# Designing a minibinder for an XRE family regulator

The target is an XRE family transcriptional regulator from Polyangiaceae, possibly just one domain of it. Its site combines a helical surface rich in basic and small residues with neighbouring loops and the start of the chain.

Target sequence: MPRRTEPEPHCAKVGARLRELRVERGLSLSALADATGLSKGHLSSFERGLVALNAISLVTLARGLGMSPLYLLTFPHEDERAHVAELLRKLPDRDVTKLRQELTKEAGRK

Starting binder, 67 residues: SFSIEEVMNSPEFAAAAEAMRERYGEDEEDFDEAFEEFDRFLEKQGLSDEEKDFIEDLVLDEIESEQ

Co-folded model of the target and the binder:
Amino acid sequence: MPRRTEPEPHCAKVGARLRELRVERGLSLSALADATGLSKGHLSSFERGLVALNAISLVTLARGLGMSPLYLLTFPHEDERAHVAELLRKLPDRDVTKLRQELTKEAGRK
Amino acid sequence: SFSIEEVMNSPEFAAAAEAMRERYGEDEEDFDEAFEEFDRFLEKQGLSDEEKDFIEDLVLDEIESEQ
Repeated sequence: MPRRTEPEPHCAKVGARLRELRVERGLSLSALADATGLSKGHLSSFERGLVALNAISLVTLARGLGMSPLYLLTFPHEDERAHVAELLRKLPDRDVTKLRQELTKEAGRK
Repeated sequence: SFSIEEVMNSPEFAAAAEAMRERYGEDEEDFDEAFEEFDRFLEKQGLSDEEKDFIEDLVLDEIESEQ
């Protein structure tokens, strides 16, 4: 997989998000490597925006973080939907279930 | 088992960091190998995962600032 020596802007954004979520979970880079089976060097390059994530790696990383792959590509403060998704990520599951039920009712109304 | 300060002031550290600098521009597979060698060096010093992450970030920040 090609490795850059300077960050690519989109990769850098995803990499910064990965680091943010990992640190929030209290995981060292070693711990995430162990949880995902990805090498520590590869993870370091991802977080620094020096290699692109493919879809398989995205899913693998999300499982290692204990969250939906959605949140690796959700950038809070870019728009209202991204902000709402971030709030949902932080809610207890029972509250998310209630919201899903209410939103289902709203979407069924025409 | 050594402190971060003791490790970073050692000639062994200077050599290990230089080895990673020399391989920084290689493809991902070869860079992974260089990174793992540096990580093993830090592990042998008895540093925690958090201490290793900190040092690894500092070294990579320095290399990348030279770009």

All structures and binding outcomes here are computed; none was measured. Each step changes the baseline, meaning the best design so far. Changed residues belong to the binder, and the partners they touch belong to the target.

## Step 1: Phe35Met/Asp53Ser

Phe35, in the binder's third helix, lies against target Lys40, Gly41 and Ser44. Asp53, in the fourth, forms a salt bridge with Lys40 and hydrogen-bonds to the Leu29 backbone. Is this pair bad news for binding?

Result: Yes, predicted binding suffers greatly. No reliable complex emerges. Losing the ring, the charge or both probably loosens the hold around Lys40.

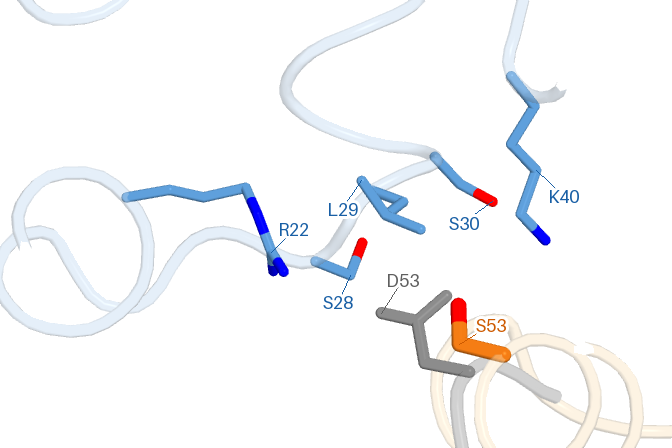
Asp53Ser near target Leu29 and Lys40, with the old side chain gray, the new one orange and target residues blue. These views use one predicted model apiece and draw its polar contacts as dashes; the text counts only contacts that most of the models share.

## Step 2: Glu26Gln/Phe31Val

Glu26, in a loop, grazes target Arg3, while Phe31, in the third helix, rests against it. Would this variant be a stronger or a weaker candidate?

Result: Weaker, the prediction suggests. Both replacements keep similar contacts. Binder Tyr24 gains an Arg3 hydrogen bond and touches Leu50 instead of Thr5, while binder Glu28 loses its backbone bond to Met1. Valine may cover Arg3 less well, though neither change is isolated.

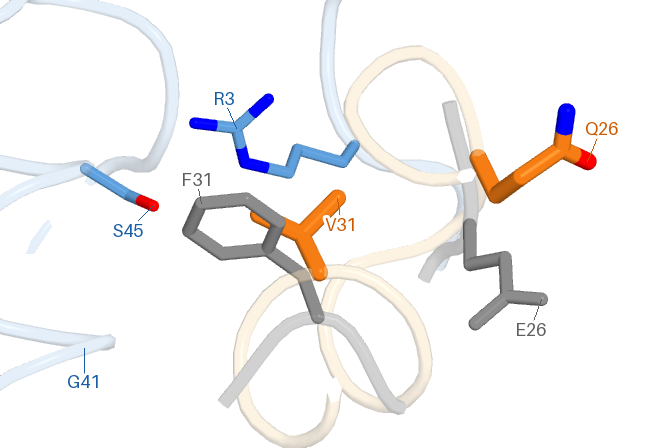
Phe31Val and Glu26Gln with target Arg3, Gly41 and Ser45.

## Step 3: Phe35Met/Asp53Trp

Phe35 and Asp53 both meet target Lys40, and Asp53 also bonds to the Leu29 backbone. Are these changes beneficial, detrimental or neutral?

Result: Strongly detrimental to predicted binding. The binder's placement is uncertain. Neither serine nor tryptophan can replace aspartate's charge, but both variants share Phe35Met, which could also explain the loss.

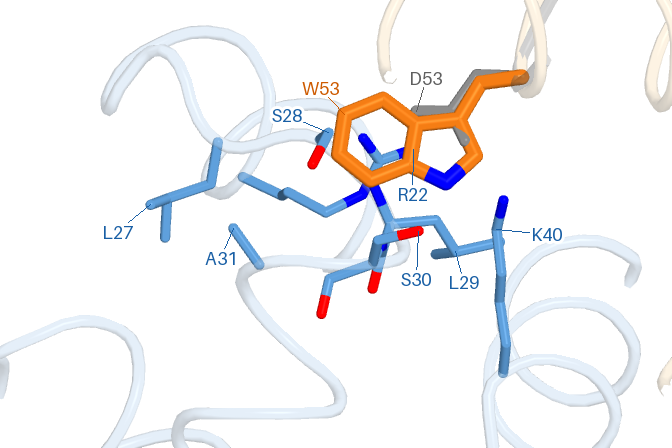
Asp53Trp, laid onto the earlier design's pose, near target Arg22, Leu29 and Lys40.

## Step 4: Asp49Pro/Glu64Met/Gln67Glu

In the fourth helix, Asp49 touches target Ser30 and Glu64 forms a salt bridge with Arg48. Terminal Gln67 brushes Thr5 and Glu6. Does this set favour binding or disfavour it?

Result: It disfavours predicted binding. Pro49 only skims Ser28, Glu67 skims Glu6, and Met64 trades the salt bridge for packing against Pro7 and Arg48. Binder Glu28 loses its Met1 backbone bond, while Tyr24 gains contacts with the Thr5 backbone and Leu50. Reduced contact at position 49 is one possible cost.

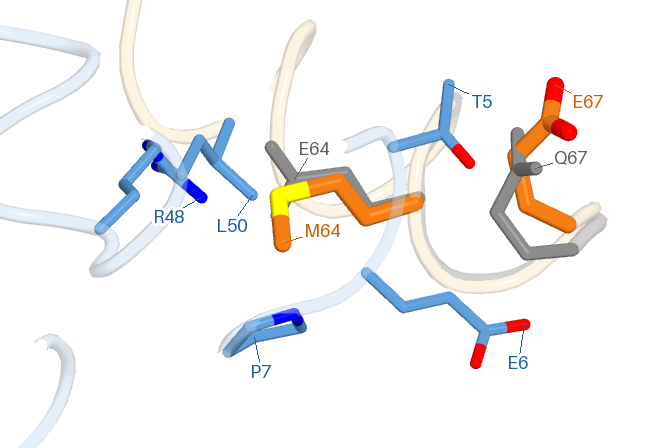
Glu64Met and Gln67Glu with target Glu6, Pro7 and Arg48.

## Step 5: Tyr24Leu/Glu28Asp/Glu64Val

Tyr24, in the second helix, lies against target Arg3 and Thr5, its backbone bonding to Arg3. Glu28, in the third, meets Met1, His42 and Val51. Glu64 pairs with Arg48. Is this variant a poorer binder than the baseline?

Result: Yes, it is predicted to be far poorer. No dependable pose is found. All three side chains shrink, perhaps falling short of their partners.

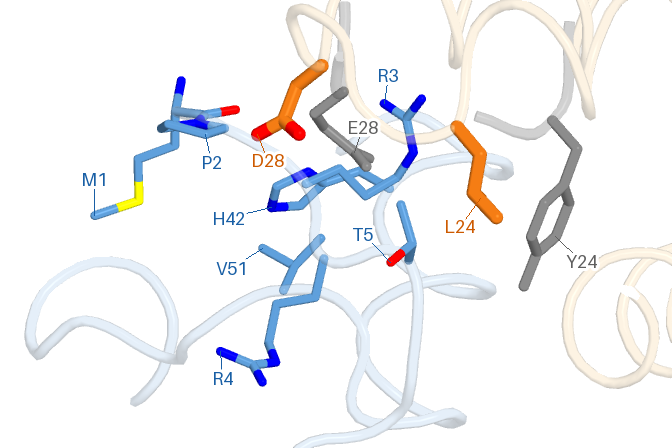
Glu28Asp and Tyr24Leu near target Met1, Arg3, Thr5 and His42.

## Step 6: Tyr24Lys/Glu56Ala/Glu64Gly

Tyr24 covers target Arg3 and Thr5. Glu56 and Glu64, in the fourth helix, pair with Lys40 and Arg48 respectively. What would you expect from these changes?

Result: Expect much weaker binding. The complex cannot be modelled with confidence. Removing acids and adding lysine probably suits this positive surface poorly, and glycine may destabilise the helix.

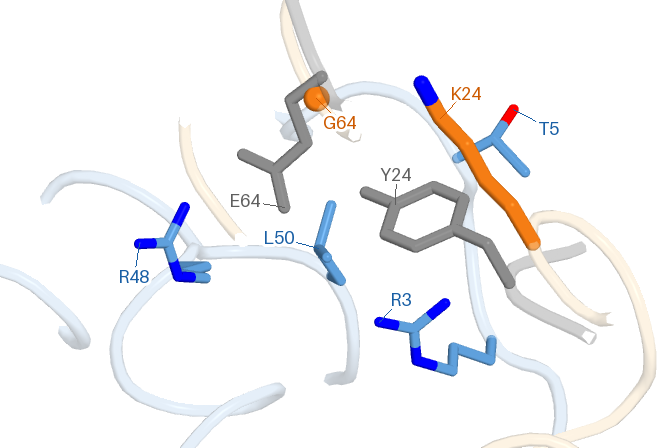
Tyr24Lys and Glu64Gly, laid onto the earlier design's pose, near target Arg3 and Arg48.

## Step 7: Tyr24Gly/Asp27Arg/Phe31Glu

Tyr24 and Phe31 both press against target Arg3, while loop residue Asp27 lightly touches Met1 and Arg3. Does this spell trouble for binding?

Result: Yes, predicted binding drops sharply. The docking is unresolved. Arginine's flat end stacks well with aromatic rings, so removing both and adding a nearby positive charge plausibly undoes this patch.

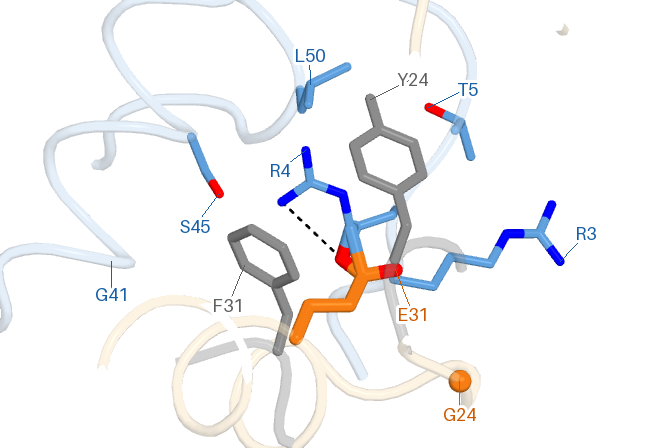
Phe31Glu and Tyr24Gly near target Arg3, Thr5 and Leu50.

## Step 8: Tyr24Trp/Glu28His/Phe35His

Tyr24 meets target Arg3 and Thr5; Glu28 meets Met1, His42 and Val51; Phe35 spans Lys40, Gly41 and Ser44. Is this a stronger or a weaker candidate?

Result: Much weaker, by prediction. Trp24 keeps its partners and adds Leu50. His28 hydrogen-bonds to His42 but leaves Val51, and His35 retains only Gly41. Binder Asp32 and Glu64 lose packing against His42 and Arg48 respectively, though Glu64 reaches Pro7. The smaller, polar ring at 35 may cover the target's helix poorly.

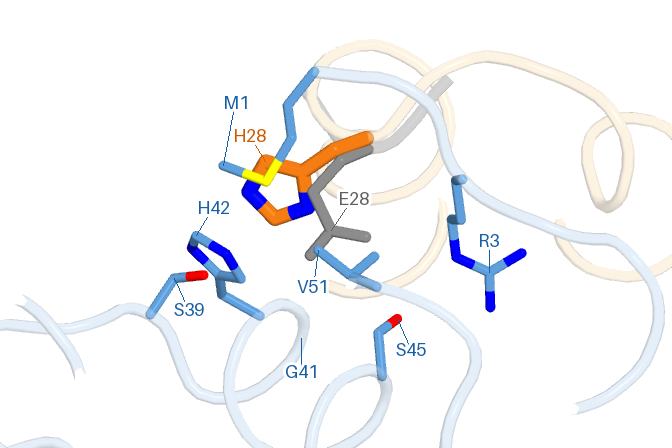
Glu28His with target Met1, His42 and Val51.

## Step 9: Asp32Ser/Glu50Phe

Asp32, in the third helix, hydrogen-bonds to target Ser39 and touches His42. Glu50, in the fourth, has no consistent partner. Which label fits: beneficial, detrimental or neutral?

Result: Beneficial for predicted binding, so this becomes the baseline. Ser32 keeps the Ser39 bond and sits against Gly41, while Phe50 settles onto Leu27 and Ser28. A compact hydrogen bonder and new hydrophobic contact could each help; their shares are unknown.

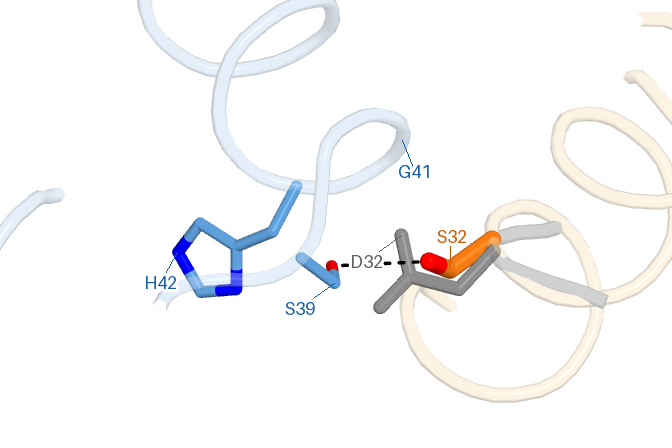
Asp32Ser with target Ser39, Gly41 and His42.

## Step 10: Tyr24Lys/Phe31Leu

Both original rings lie against target Arg3, and Tyr24 also reaches Thr5. Does this pair favour binding or disfavour it?

Result: It heavily disfavours predicted binding. Leu31 still touches Arg3, but Lys24 makes no lasting contact, and binder Glu28 loses a hydrogen bond to the His42 backbone. Lysine is probably repelled by Arg3, although leucine may contribute to the loss.

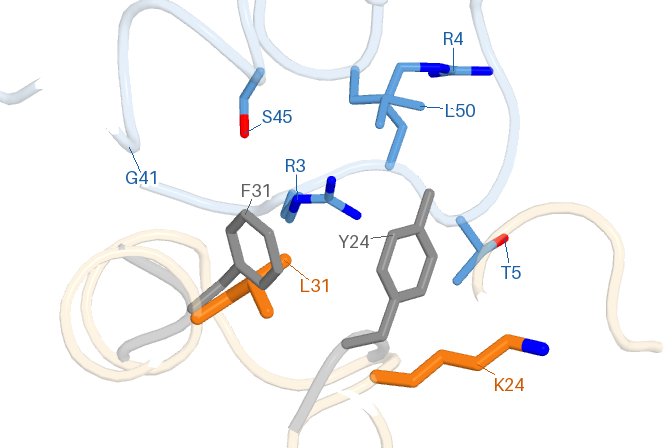
Tyr24Lys and Phe31Leu near target Arg3 and Thr5.

## Step 11: Glu26Asn/Asp27Arg/Asp49Val

Glu26 and Asp27 sit at the fringe of target Arg3, with Asp27 also near Met1. In this baseline, Asp49 hydrogen-bonds to target Ser28. Is the variant a poorer binder?

Result: Yes, far poorer in the prediction. No trustworthy arrangement appears. The loop turns positive beside Arg3 and valine's side chain cannot hydrogen-bond, either of which might be costly.

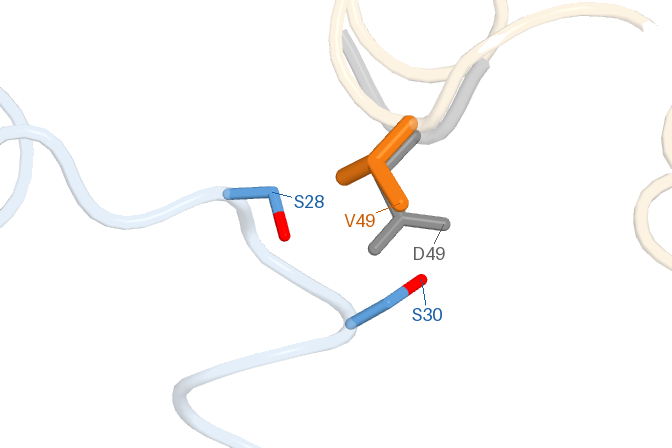
Asp49Val, laid onto the earlier design's pose, near target Ser28 and Ser30.

## Step 12: Asp27Ser/Val59Ala

Asp27 grazes target Met1 and Arg3. Val59, in the fourth helix, has no regular target contact. What should you expect?

Result: Expect weaker binding, probably. Ser27 keeps the glancing contacts and Ala59 gains none, so contacts do not explain the decline. Weaker charge attraction or looser packing within the binder is possible.

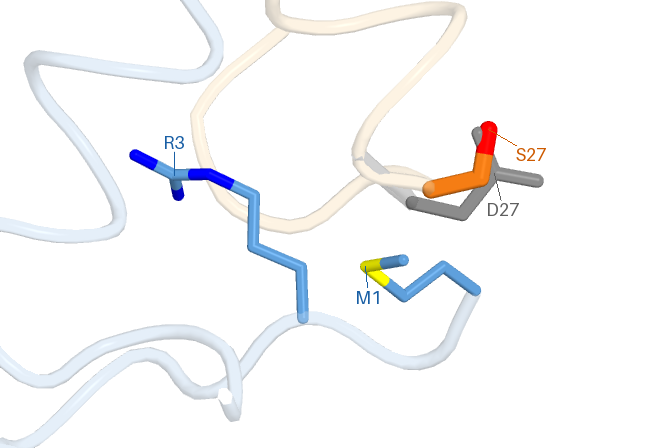
Asp27Ser with target Met1 and Arg3.

## Step 13: Glu29Phe/Asp49Glu/Asp61Glu

Glu29, in the third helix, has no stable partner. Asp49 bonds to target Ser28, and Asp61, in the fourth helix, pairs with Arg48. Is this set bad news for binding?

Result: Yes, predicted binding falls steeply. The pose is uncertain. Glutamate preserves charge at 49 and 61, so side-chain length may matter, or Phe29 may be responsible.

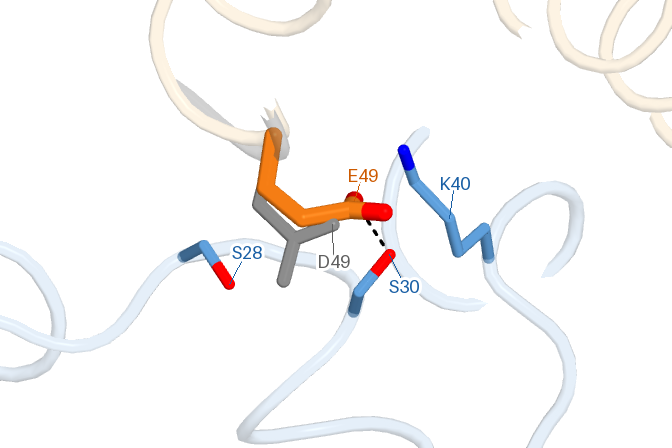
Asp49Glu near target Ser28, Ser30 and Lys40.

## Step 14: Phe31Pro/Phe35Leu/Asp57Ser

Phe31 contacts target Arg3, and Phe35 covers Lys40, Gly41 and Ser44. Asp57, in the fourth helix, forms salt bridges with Arg19 and Arg48. Would the candidate be stronger or weaker?

Result: Far weaker, the model suggests. It finds no convincing complex. Proline may distort the third helix, while the lost rings and salt bridges could compound the damage.

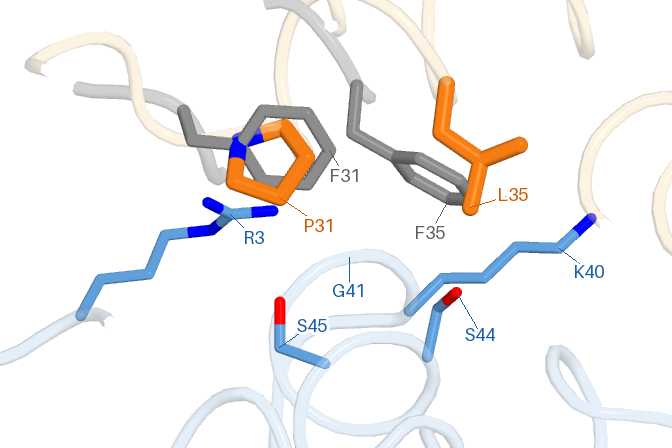
Phe35Leu and Phe31Pro near target Arg3, Lys40, Gly41 and Ser44.

## Step 15: Tyr24Phe/Phe54Tyr/Glu64Met

Tyr24 contacts target Arg3 and Thr5, Phe54 in the fourth helix has no steady partner, and Glu64 pairs with Arg48. Beneficial, detrimental or neutral?

Result: Beneficial in the prediction, and all three changes join the baseline. Phe24 keeps tyrosine's contacts and adds Leu50, Met64 lies against Pro7, Arg48 and Leu50, and Tyr54 stays off the interface. Binder Glu28 loses its Met1 contacts and His42 backbone bond. Hydrophobic packing around Leu50 may outweigh the lost salt bridge. Glu64Met also appeared in the weaker step 4 variant, so its companions seem to matter.

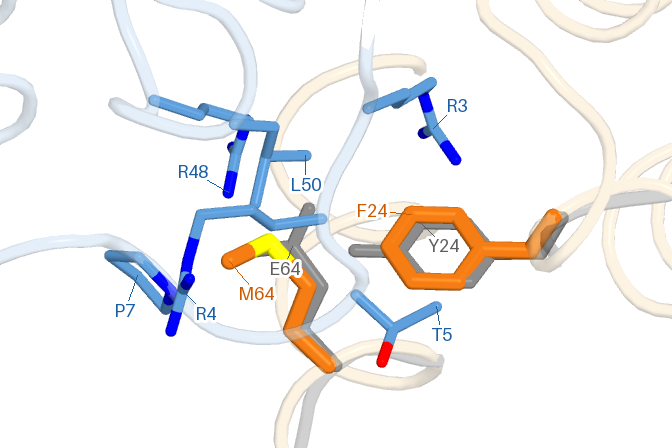
Tyr24Phe and Glu64Met with target Arg3, Pro7, Arg48 and Leu50.

## Step 16: Glu28Phe/Glu56Leu/Met64Asp

Glu28 now forms a salt bridge with target Arg3, bonds to Ser45 and touches His42 and Val51. Glu56 pairs with Lys40, and Met64 meets Pro7, Arg48 and Leu50. Do these changes favour binding or disfavour it?

Result: They strongly disfavour predicted binding. Phe28 touches only Gly41 and His42, and Leu56 makes faint contacts. Asp64 forms an Arg48 salt bridge but gives up methionine's packing. Binder Ser32 loses Ser39 and Gly41, and Glu36 loses a bond to the Lys40 backbone. The restored bridge apparently cannot offset these losses.

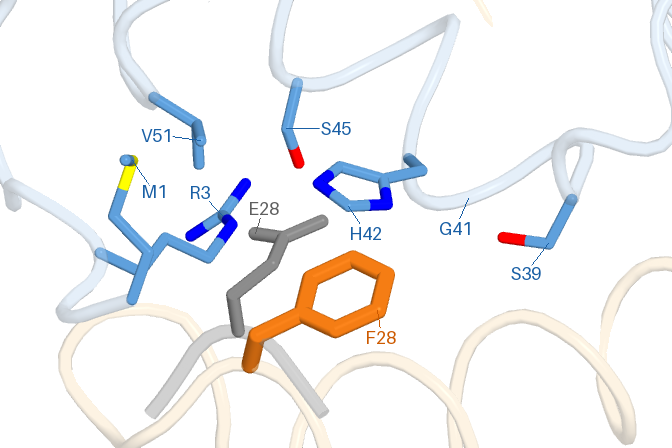
Glu28Phe with target Arg3, Gly41, His42 and Ser45.

## What this target wants

The best design comes from step 15 and carries Tyr24Phe/Asp32Ser/Glu50Phe/Phe54Tyr/Glu64Met. Its predicted binding exceeds the starting design's, and its interface is modelled with confidence.

Final binder: SFSIEEVMNSPEFAAAAEAMRERFGEDEEDFSEAFEEFDRFLEKQGLSDFEKDYIEDLVLDEIMSEQ

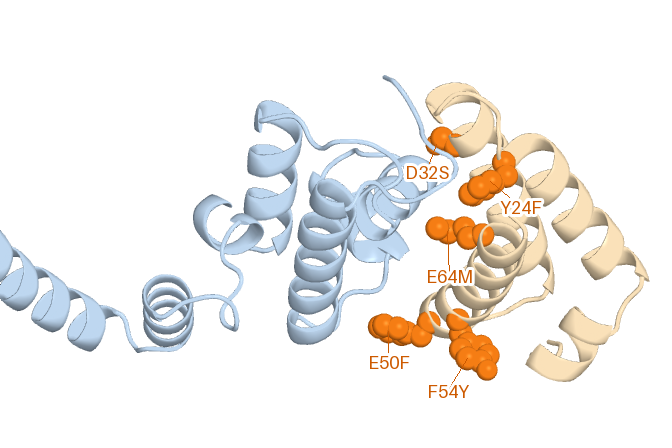
The final complex, with the target pale blue, the binder pale orange and side chains that differ from the start as orange spheres.

Because changes always came in groups, the needs of single positions are inferences. The predictions favour acids facing the target's basic residues: binder Glu28 at Arg3, Asp39 and Glu56 at Lys40, Asp53 at Arg22 and Lys40, Asp57 at Arg19 and Arg48, and Asp61 at Arg48. Short hydrogen bonders suit the target's serines, with binder Ser32 at Ser39 and Asp49 at Ser28.

They also favour nonpolar cover: binder Phe24 and Phe31 against Arg3, Phe35 over Gly41, Phe50 on Leu27, and Leu60 and Met64 along Arg48, with Phe24 and Met64 sharing target Leu50. They argue against positive charges near Arg3, replacing the rings at binder positions 31 and 35, stripping the acids that face Lys40, and putting proline into the contact helices.